# Fitting a minibinder to a YozE SAM-like domain

The binder covers a mostly helical surface on a bacterial YozE SAM-like domain-containing protein, where histidines and nonpolar side chains lie among charged residues and adjoining loops.

Target sequence: MFEGEIQSCATRFHELLALDHSQREPWGSRHGLAFATYALQHPGAFPAATLDRSWIALHRIYGCGDDPGRVFERFRREGNRARWDSPPRPTPPEQFPRVTIADLANFEAETYAEMLDQWARATLDWYEKRKT

Starting 91-residue binder: HLFGADLTPAEQEELYRELAREFRRIAREAFARYPDAPAAEVEEVVETVSRNGALFVLRNDPLEAEQTGPGNPVAVDAFRLYAVRELEARQ

In silico complex, binder last:
């Protein structure tokens, strides 16, 4: 019997990025949210500007209740000109996050939107050091 | 640039053509390892995946445009995996 191997988060993200290129629902239209969530859990791998924008995306969507489509559309239209009423990005916690990309299993079409939402929300809570 | 710019339709079309050209090159390089694939299917897949790769870059939000384009090795590897899977699915 094959022992379980833990795929790295990076390997999982590579698979998701490949799936996103197909432009098929439910994956491609949610790429921005998936990217922002992954980047915030791997802050050593991304530029500070990318992390700051990723934080704003999660904070606006889950902290302020903004519509995801409008948030990402505003980023596309305004870029660096945009002024967001969001606090600065917190220092990432030292503890490991409880929900990672590994928990999204095989990115199945029926469950992906819900699992991504849970992952993204948990990531905001993790940064804000909220009990879950 | 994708970030912070209101690209005109003409500028978007030019960017699309440049991206598609680069993704076609990447796909053809990846498909060199499939010499038994029928040429007509290879060309059909090359056009399909290069279009979708270019659209992926253009459609994604500005957070990540530098991270999704053909100048980023991570993005190139993800595109290559996508392209190979599309070709294999037609075999």
């Amino acid at each position: 019997m094959f022992e379980g191997e833990i795929q790295s988060c990076a390997t999982r993200f590579h698979e998701l990025l490949a799936l996103d290129h197909s432009q098929r629902e439910p994956w491609g239209s949610r790429h921005g949210l998936a990217f922002a969530t992954y980047a915030l859990q791997h802050p050593g791998a991304f530029p500070a500007a990318t992390l700051d924008r990723s934080w704003i995306a999660l904070h606006r969507i889950y902290g302020c209740g903004d519509d995801p489509g409008r948030v990402f559309e505003r980023f596309r239209r305004e870029g660096n000109r945009a002024r967001w009423d969001s606090p600065p990005r917190p220092t990432p916690p030292e503890q490991f996050p409880r929900v990672t990309i590994a928990d999204l299993a095989n990115f199945e079409a029926e469950t992906y939107a819900e699992m991504l939402d849970q992952w993204a929300r948990a990531t905001l809570d993790w940064y804000e050091k909220r009990k879950t | 640039h994708l970030f912070g710019a209101d690209l005109t339709p003409a500028e978007q079309e030019e960017l699309y053509r440049e991206l598609a050209r680069e993704f076609r090159r990447i796909a053809r390089e990846a498909f060199a390892r499939y010499p038994d694939a029928p040429a007509a299917e290879v060309e059909e897949v090359v056009e399909t995946v290069s279009r979708n790769g270019a659209l992926f870059v253009l459609r994604n939000d500005p957070l990540e445009a530098e991270q999704t384009g053909p100048g980023n090795p991570v993005a190139v590897d993800a595109f290559r995996l996508y392209a190979v899977r599309e070709l294999e699915a037609r075999q």

Initially, binder helix 2 lies against target Asp20, His21, Gln23 and His31. Helix 3 reaches target His31, Phe35 and Arg53, while helix 4 follows the target from His14 to Arg24.

All structures and binding effects here come from computation, and none is a laboratory measurement. Each mutant carries replacements in the binder and is compared with the template, the best design so far.

## Phe56→Leu/Asp77→Gly

Leucine at 56 with glycine at 77 ranks far lower. On helix 2, leucine still meets target Asp20, His21 and His31, but may fill the space less well than a ring. Binder position 77 only grazes target His14 either way, though glycine could loosen helix 4.

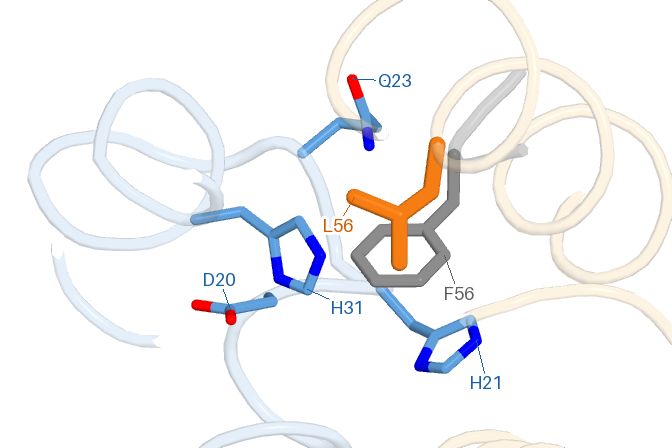
Phe56→Leu beside target Asp20, His21, Gln23 and His31, with the old side chain gray, the new one orange and target residues blue. Throughout, dashed lines are the polar contacts of just the one model drawn; the text follows the consensus of the predictions, so the two can differ.

## Arg85→Met

Methionine at 85 ranks lower. The helix 4 arginine forms a salt bridge with target Glu15, whereas methionine merely brushes target Ala18. Losing the charge pair is the likely cost.

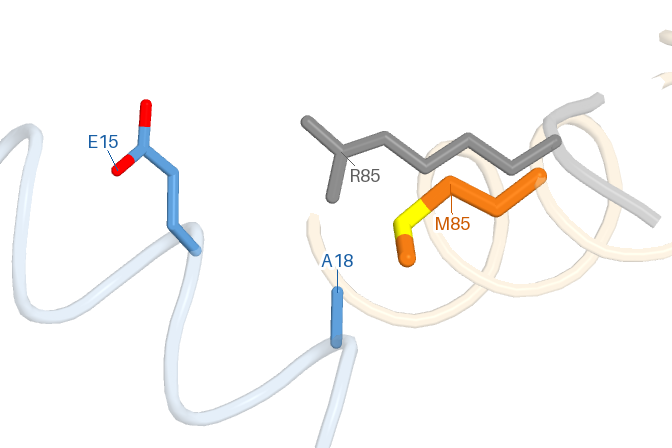
Arg85→Met near target Glu15 and Ala18.

## Phe56→Lys/Asp61→Glu

With lysine at 56 and glutamate at 61, the mutant ranks far lower. It has no reliable pose, so its contacts are unknown. The binder's loop aspartate hardly reaches target Arg76, making the loss of the well-engaged phenylalanine the likelier cause.

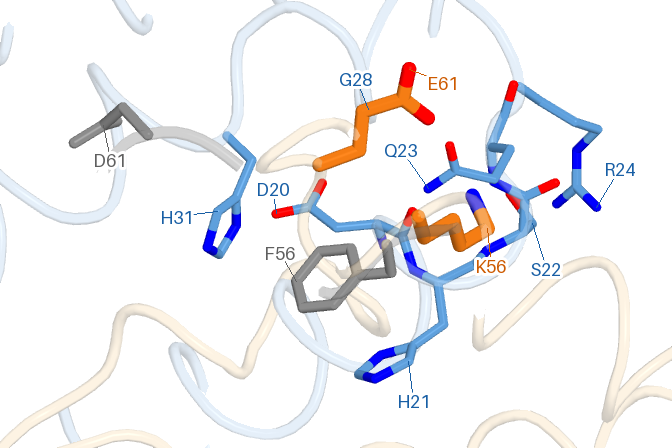
Phe56→Lys/Asp61→Glu laid onto the template's pose, near target Asp20, His21, Gln23 and His31.

## Glu64→Gln

Glutamine at 64 ranks about level with the template. The helix 3 glutamate hydrogen-bonds to target His31 and touches target Phe35, while glutamine holds no lasting contact. Glutamate's interactions apparently bring little net benefit.

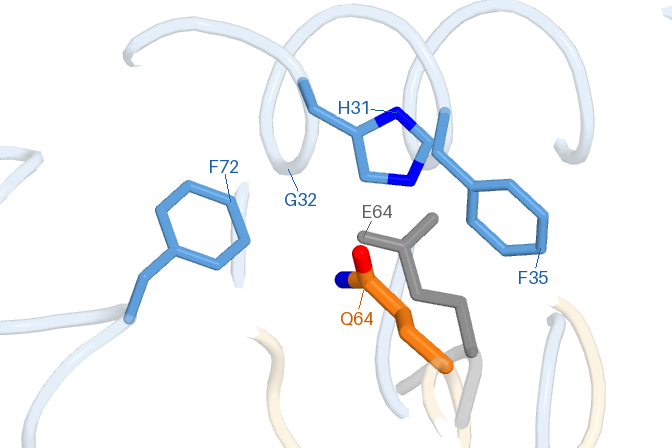
Glu64→Gln with target His31, Gly32, Phe35 and Phe72.

## Glu64→Pro/Phe79→Trp

Proline at 64 with tryptophan at 79 ranks lower. Proline gives up target His31 and Phe35, but so does glutamine without penalty. Both rings at binder position 79 meet target His21. Proline may distort helix 3, or tryptophan may crowd helix 4.

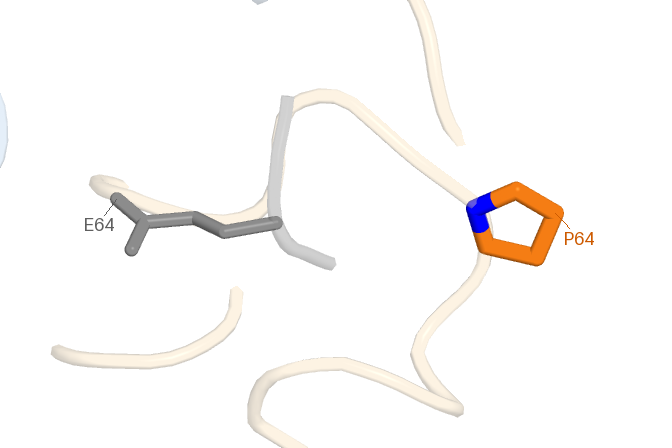
Glu64→Pro, with the old binder laid onto the new pose and no target residue near enough to draw.

## Leu55→Ala/Ala78→Met

Combining alanine at 55 with methionine at 78 ranks far lower, and no dependable pose emerges. In the template, Leu55 skims target Gln23, and Ala78 on helix 4 rests against target Leu17. Methionine may be too large there, although its effect is not isolated.

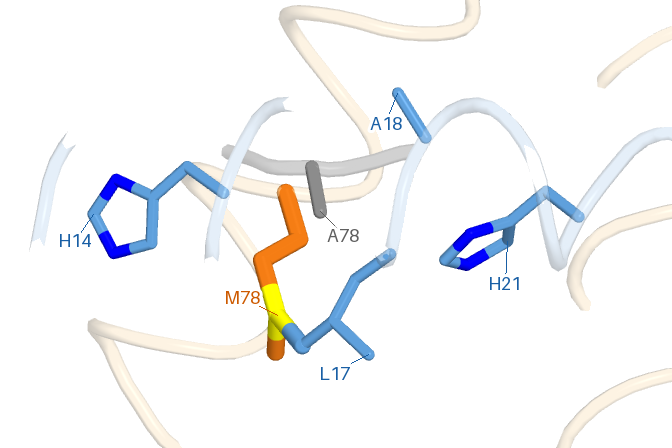
Ala78→Met among target His14, Leu17, Ala18 and His21.

## Leu55→Phe/Ala78→Glu

Phenylalanine at 55 with glutamate at 78 ranks lower. The ring settles against target Gln23, and glutamate keeps target Leu17 while hydrogen-bonding to target His14. Binder Gln67, however, leaves target Phe35. Confining a charge where alanine sat may cost more than the added contacts return.

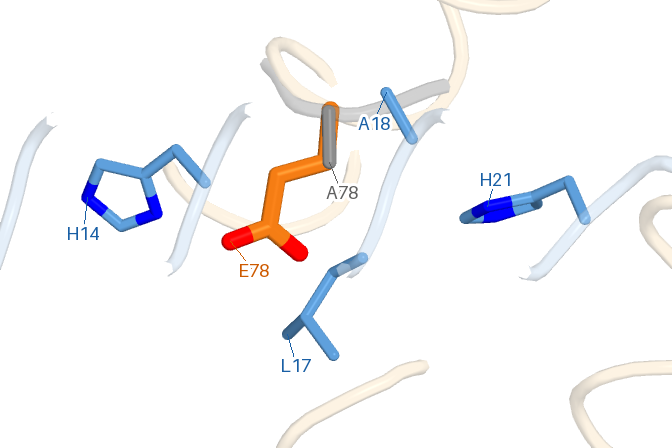
Ala78→Glu beside target His14, Leu17, Ala18 and His21.

## Glu64→Asp

Aspartate at 64 ranks higher, and this mutant becomes the template. The shorter acid keeps the hydrogen bond to target His31 and the contact with target Phe35, perhaps with less flexibility to lose. Elsewhere, binder Phe3 gains target Arg53 and Gly79, and binder Gly4 forms a backbone hydrogen bond with target Arg76.

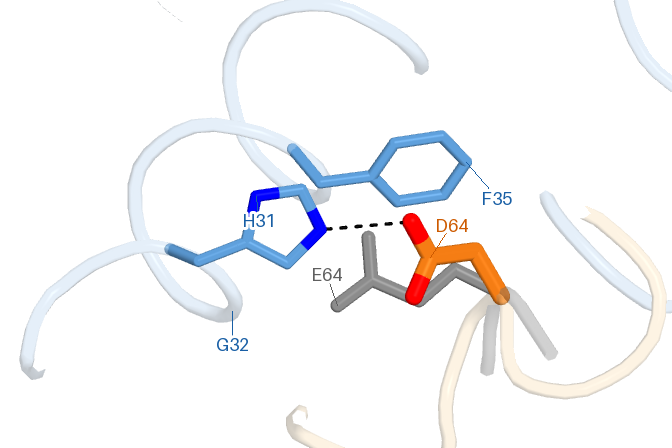
Glu64→Asp with target His31, Gly32 and Phe35.

## Asp64→Val/Ala78→Asn

Valine at 64 with asparagine at 78 ranks far lower. Valine still touches target Phe35, but its side chain cannot hydrogen-bond to target His31. Asparagine adds a bond to target His14, yet may suit the nonpolar target Leu17 poorly. Either replacement could be responsible.

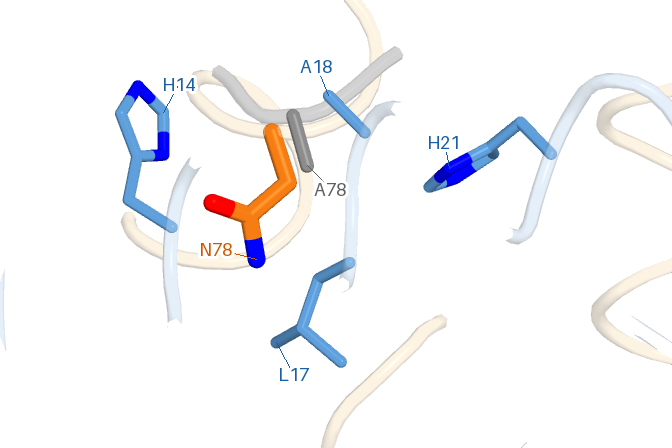
Ala78→Asn near target His14, Leu17, Ala18 and His21.

## His1→Leu/Asn60→Leu

Leucines at loop positions 1 and 60 rank higher, and both are carried forward. Position 1 has no persistent target contact before or after. Binder Leu60 meets target His31 as asparagine did, possibly offering the ring a better nonpolar surface. Binder Arg59 gains a hydrogen bond to the backbone of target Gly28, while the recent contacts of binder Phe3 and Gly4 disappear.

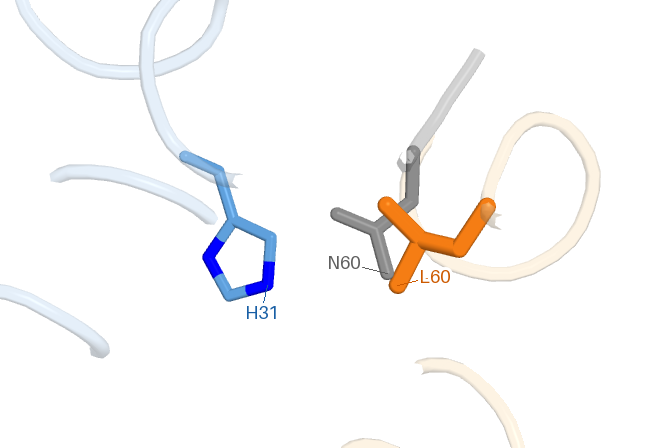
Asn60→Leu beside target His31.

## Arg21→Ala/Gln67→Arg

The mutant with alanine at 21 and arginine at 67 ranks lower. Binder position 21, on helix 1, engages the target in neither form. On helix 3, Arg67 keeps target Phe35 but loses target Pro47, and binder Asp64 loses its bond to target His31. This suggests that arginine disturbs its neighborhood.

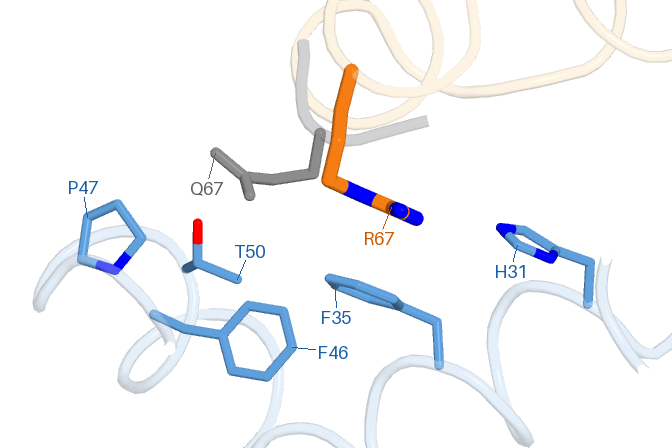
Gln67→Arg among target His31, Phe35, Phe46, Pro47 and Thr50.

## Asp6→Glu/Phe56→Gln

Glutamate at 6 with glutamine at 56 ranks far lower. The binder's loop loses its salt bridge from position 6 to target Arg81. Glutamine hydrogen-bonds with target Asp20 and Gln23 but abandons target His21 and His31, so polar bonds may be a poor exchange for aromatic packing.

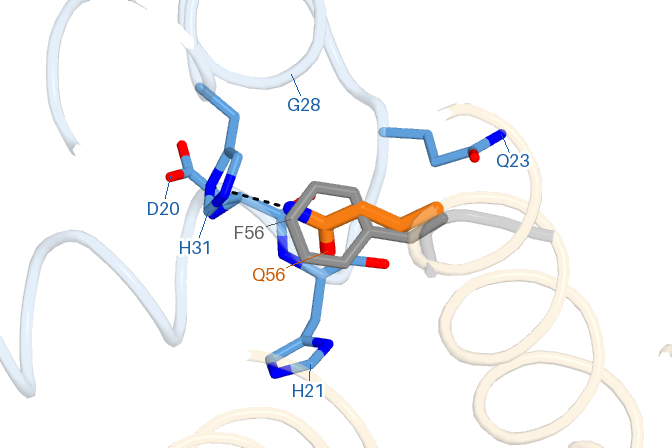
Phe56→Gln with target Asp20, His21, Gln23 and His31.

## Phe56→Tyr/Leu81→Lys

Pairing tyrosine at 56 with lysine at 81 ranks far lower. No trustworthy pose is available to explain it. Tyrosine adds a hydroxyl to a closely surrounded ring, while lysine puts a charge where helix 4 leans on target Glu15 and Ala18. Either might be disruptive.

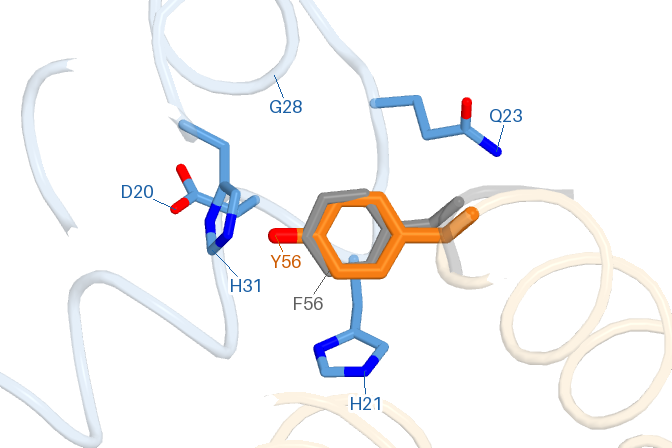
Phe56→Tyr near target Asp20, His21, Gln23 and His31.

## Leu60→Trp/Leu81→Lys

Tryptophan at 60 with lysine at 81 also ranks far lower. Tryptophan spreads beyond target His31 to Ser29, Gly32 and Phe72, and lysine forms a salt bridge with target Glu15. However, binder Arg59 loses target Gly28 and binder Asp61 loses target Arg76, suggesting that the bulky ring displaces the loop.

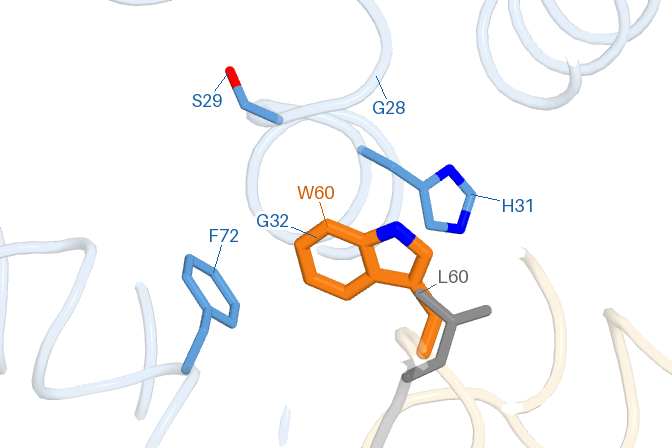
Leu60→Trp among target Gly28, Ser29, His31, Gly32 and Phe72.

## Leu63→Glu

On its own, glutamate at 63 ranks far lower. The helix 3 leucine lies against target Ala49 and Arg53. Glutamate gains a salt bridge to that arginine and a hydrogen bond to target Asn80, but leaves the alanine, while binder Asp64 loses packing against target His31 and Phe35. Nonpolar fit seems worth more here than charge pairing.

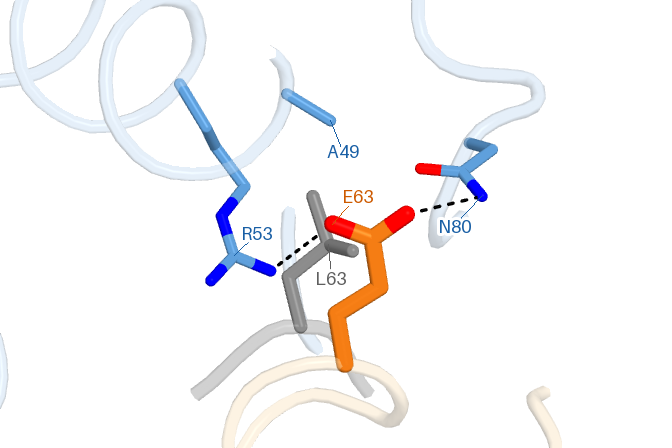
Leu63→Glu with target Ala49, Arg53 and Asn80.

## Leu63→Tyr/Tyr82→Trp

Tyrosine at 63 with tryptophan at 82 ranks lower. Tyrosine retains leucine's partners and adds target Thr50, Gly79 and Asn80. On helix 4, tryptophan covers the same target Ala18, His21 and Ser22 as its predecessor. Although binder Val74 loses target His14, the contacts do not clearly explain the decline.

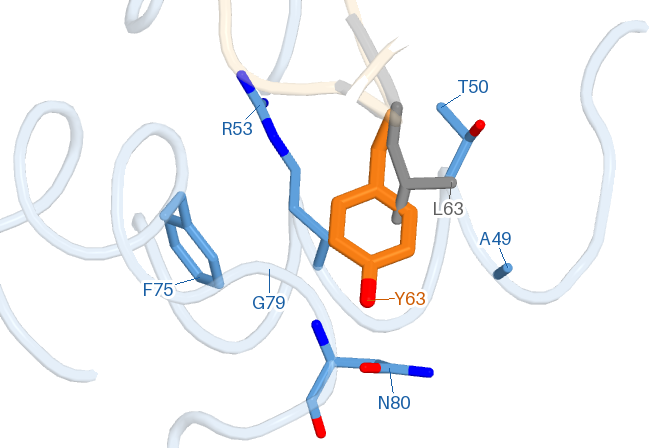
Leu63→Tyr near target Ala49, Thr50, Arg53, Gly79 and Asn80.

## Leu63→Ala/Asp64→Asn

With alanine at 63 and asparagine at 64, the design ranks lower. Alanine reaches target Arg53 but no longer Ala49, and asparagine retains target Phe35 without the bond to His31. Both losses plausibly contribute.

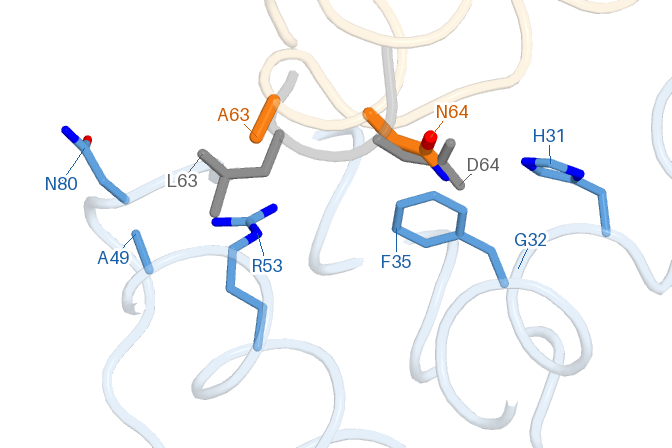
Leu63→Ala/Asp64→Asn beside target His31, Phe35, Ala49 and Arg53.

## Gln67→Leu

Leucine at 67 leaves the ranking essentially unchanged, and glutamine stays in the template. Leucine keeps target Phe35 and trades target Pro47 for Phe46 and Thr50, apparently an even exchange.

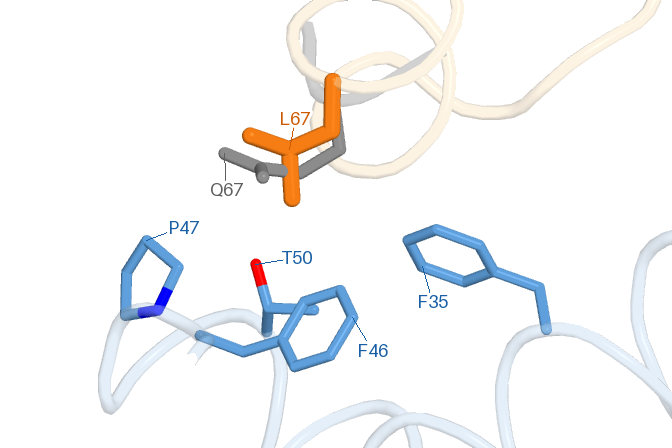
Gln67→Leu among target Phe35, Phe46, Pro47 and Thr50.

## Arg21→Ala/Gly53→Ser

Alanine at 21 with serine at 53 ranks higher, and both are kept. Where glycine scarcely reaches target His21, serine touches it and forms a hydrogen bond, perhaps also steadying helix 2. Binder Phe23 now meets the same histidine. Binder Ala21 makes no lasting target contact, so serine is the likelier contributor, though it is never tested alone.

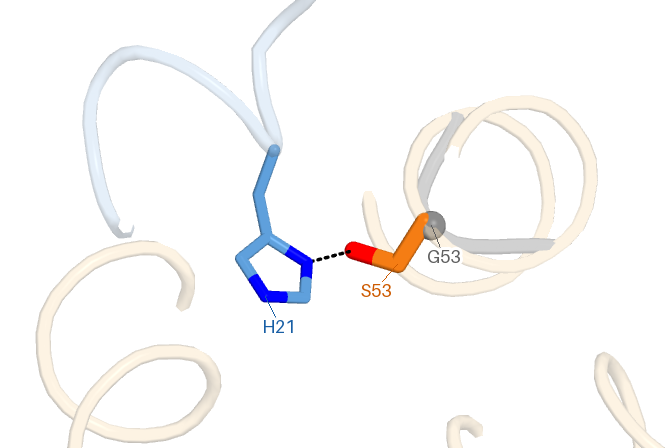
Gly53→Ser beside target His21.

## The final design

This last template is the best overall and ranks far higher than the start. It carries His1→Leu/Arg21→Ala/Gly53→Ser/Asn60→Leu/Glu64→Asp, and its interface is predicted with confidence.

Final sequence: LLFGADLTPAEQEELYRELAAEFRRIAREAFARYPDAPAAEVEEVVETVSRNSALFVLRLDPLDAEQTGPGNPVAVDAFRLYAVRELEARQ

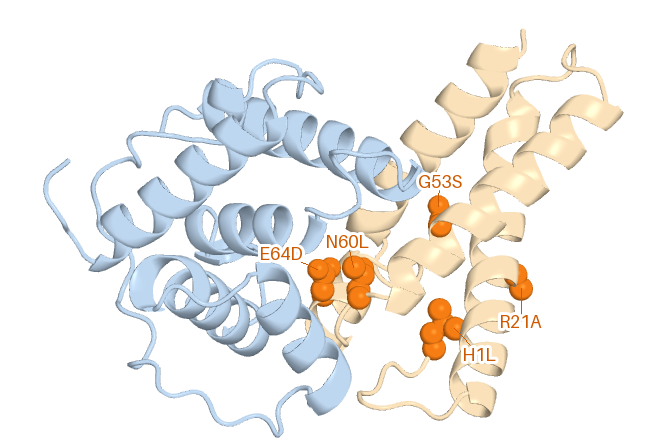
The final complex, with the target pale blue, the binder pale orange and side chains that differ from the start as orange spheres.

## What this target wants from a binder

The predictions favor a close fit around target His21 and His31. The first is surrounded by binder Phe23, Phe79, Tyr82 and a small hydrogen-bonding serine at 53. The second takes a leucine at binder position 60 and a short acid at 64, while binder Phe56 spans both histidines. Farther out, the predictions favor binder Leu63 against target Ala49 and Arg53, a compact Ala78 and nonpolar Leu81 on binder helix 4, and binder Arg85 opposite target Glu15. Binder position 67 accepts glutamine or leucine.

The clearest things to avoid in the binder are an acid at 63 and loss of the salt bridge at 85. Every mutant that replaces binder Phe56, Ala78 or Leu81, or introduces tryptophan, also ranks lower, although each includes a second replacement. Extra contacts alone do not assure better predicted binding: the favored changes are modest ones that preserve the packing around the two histidines.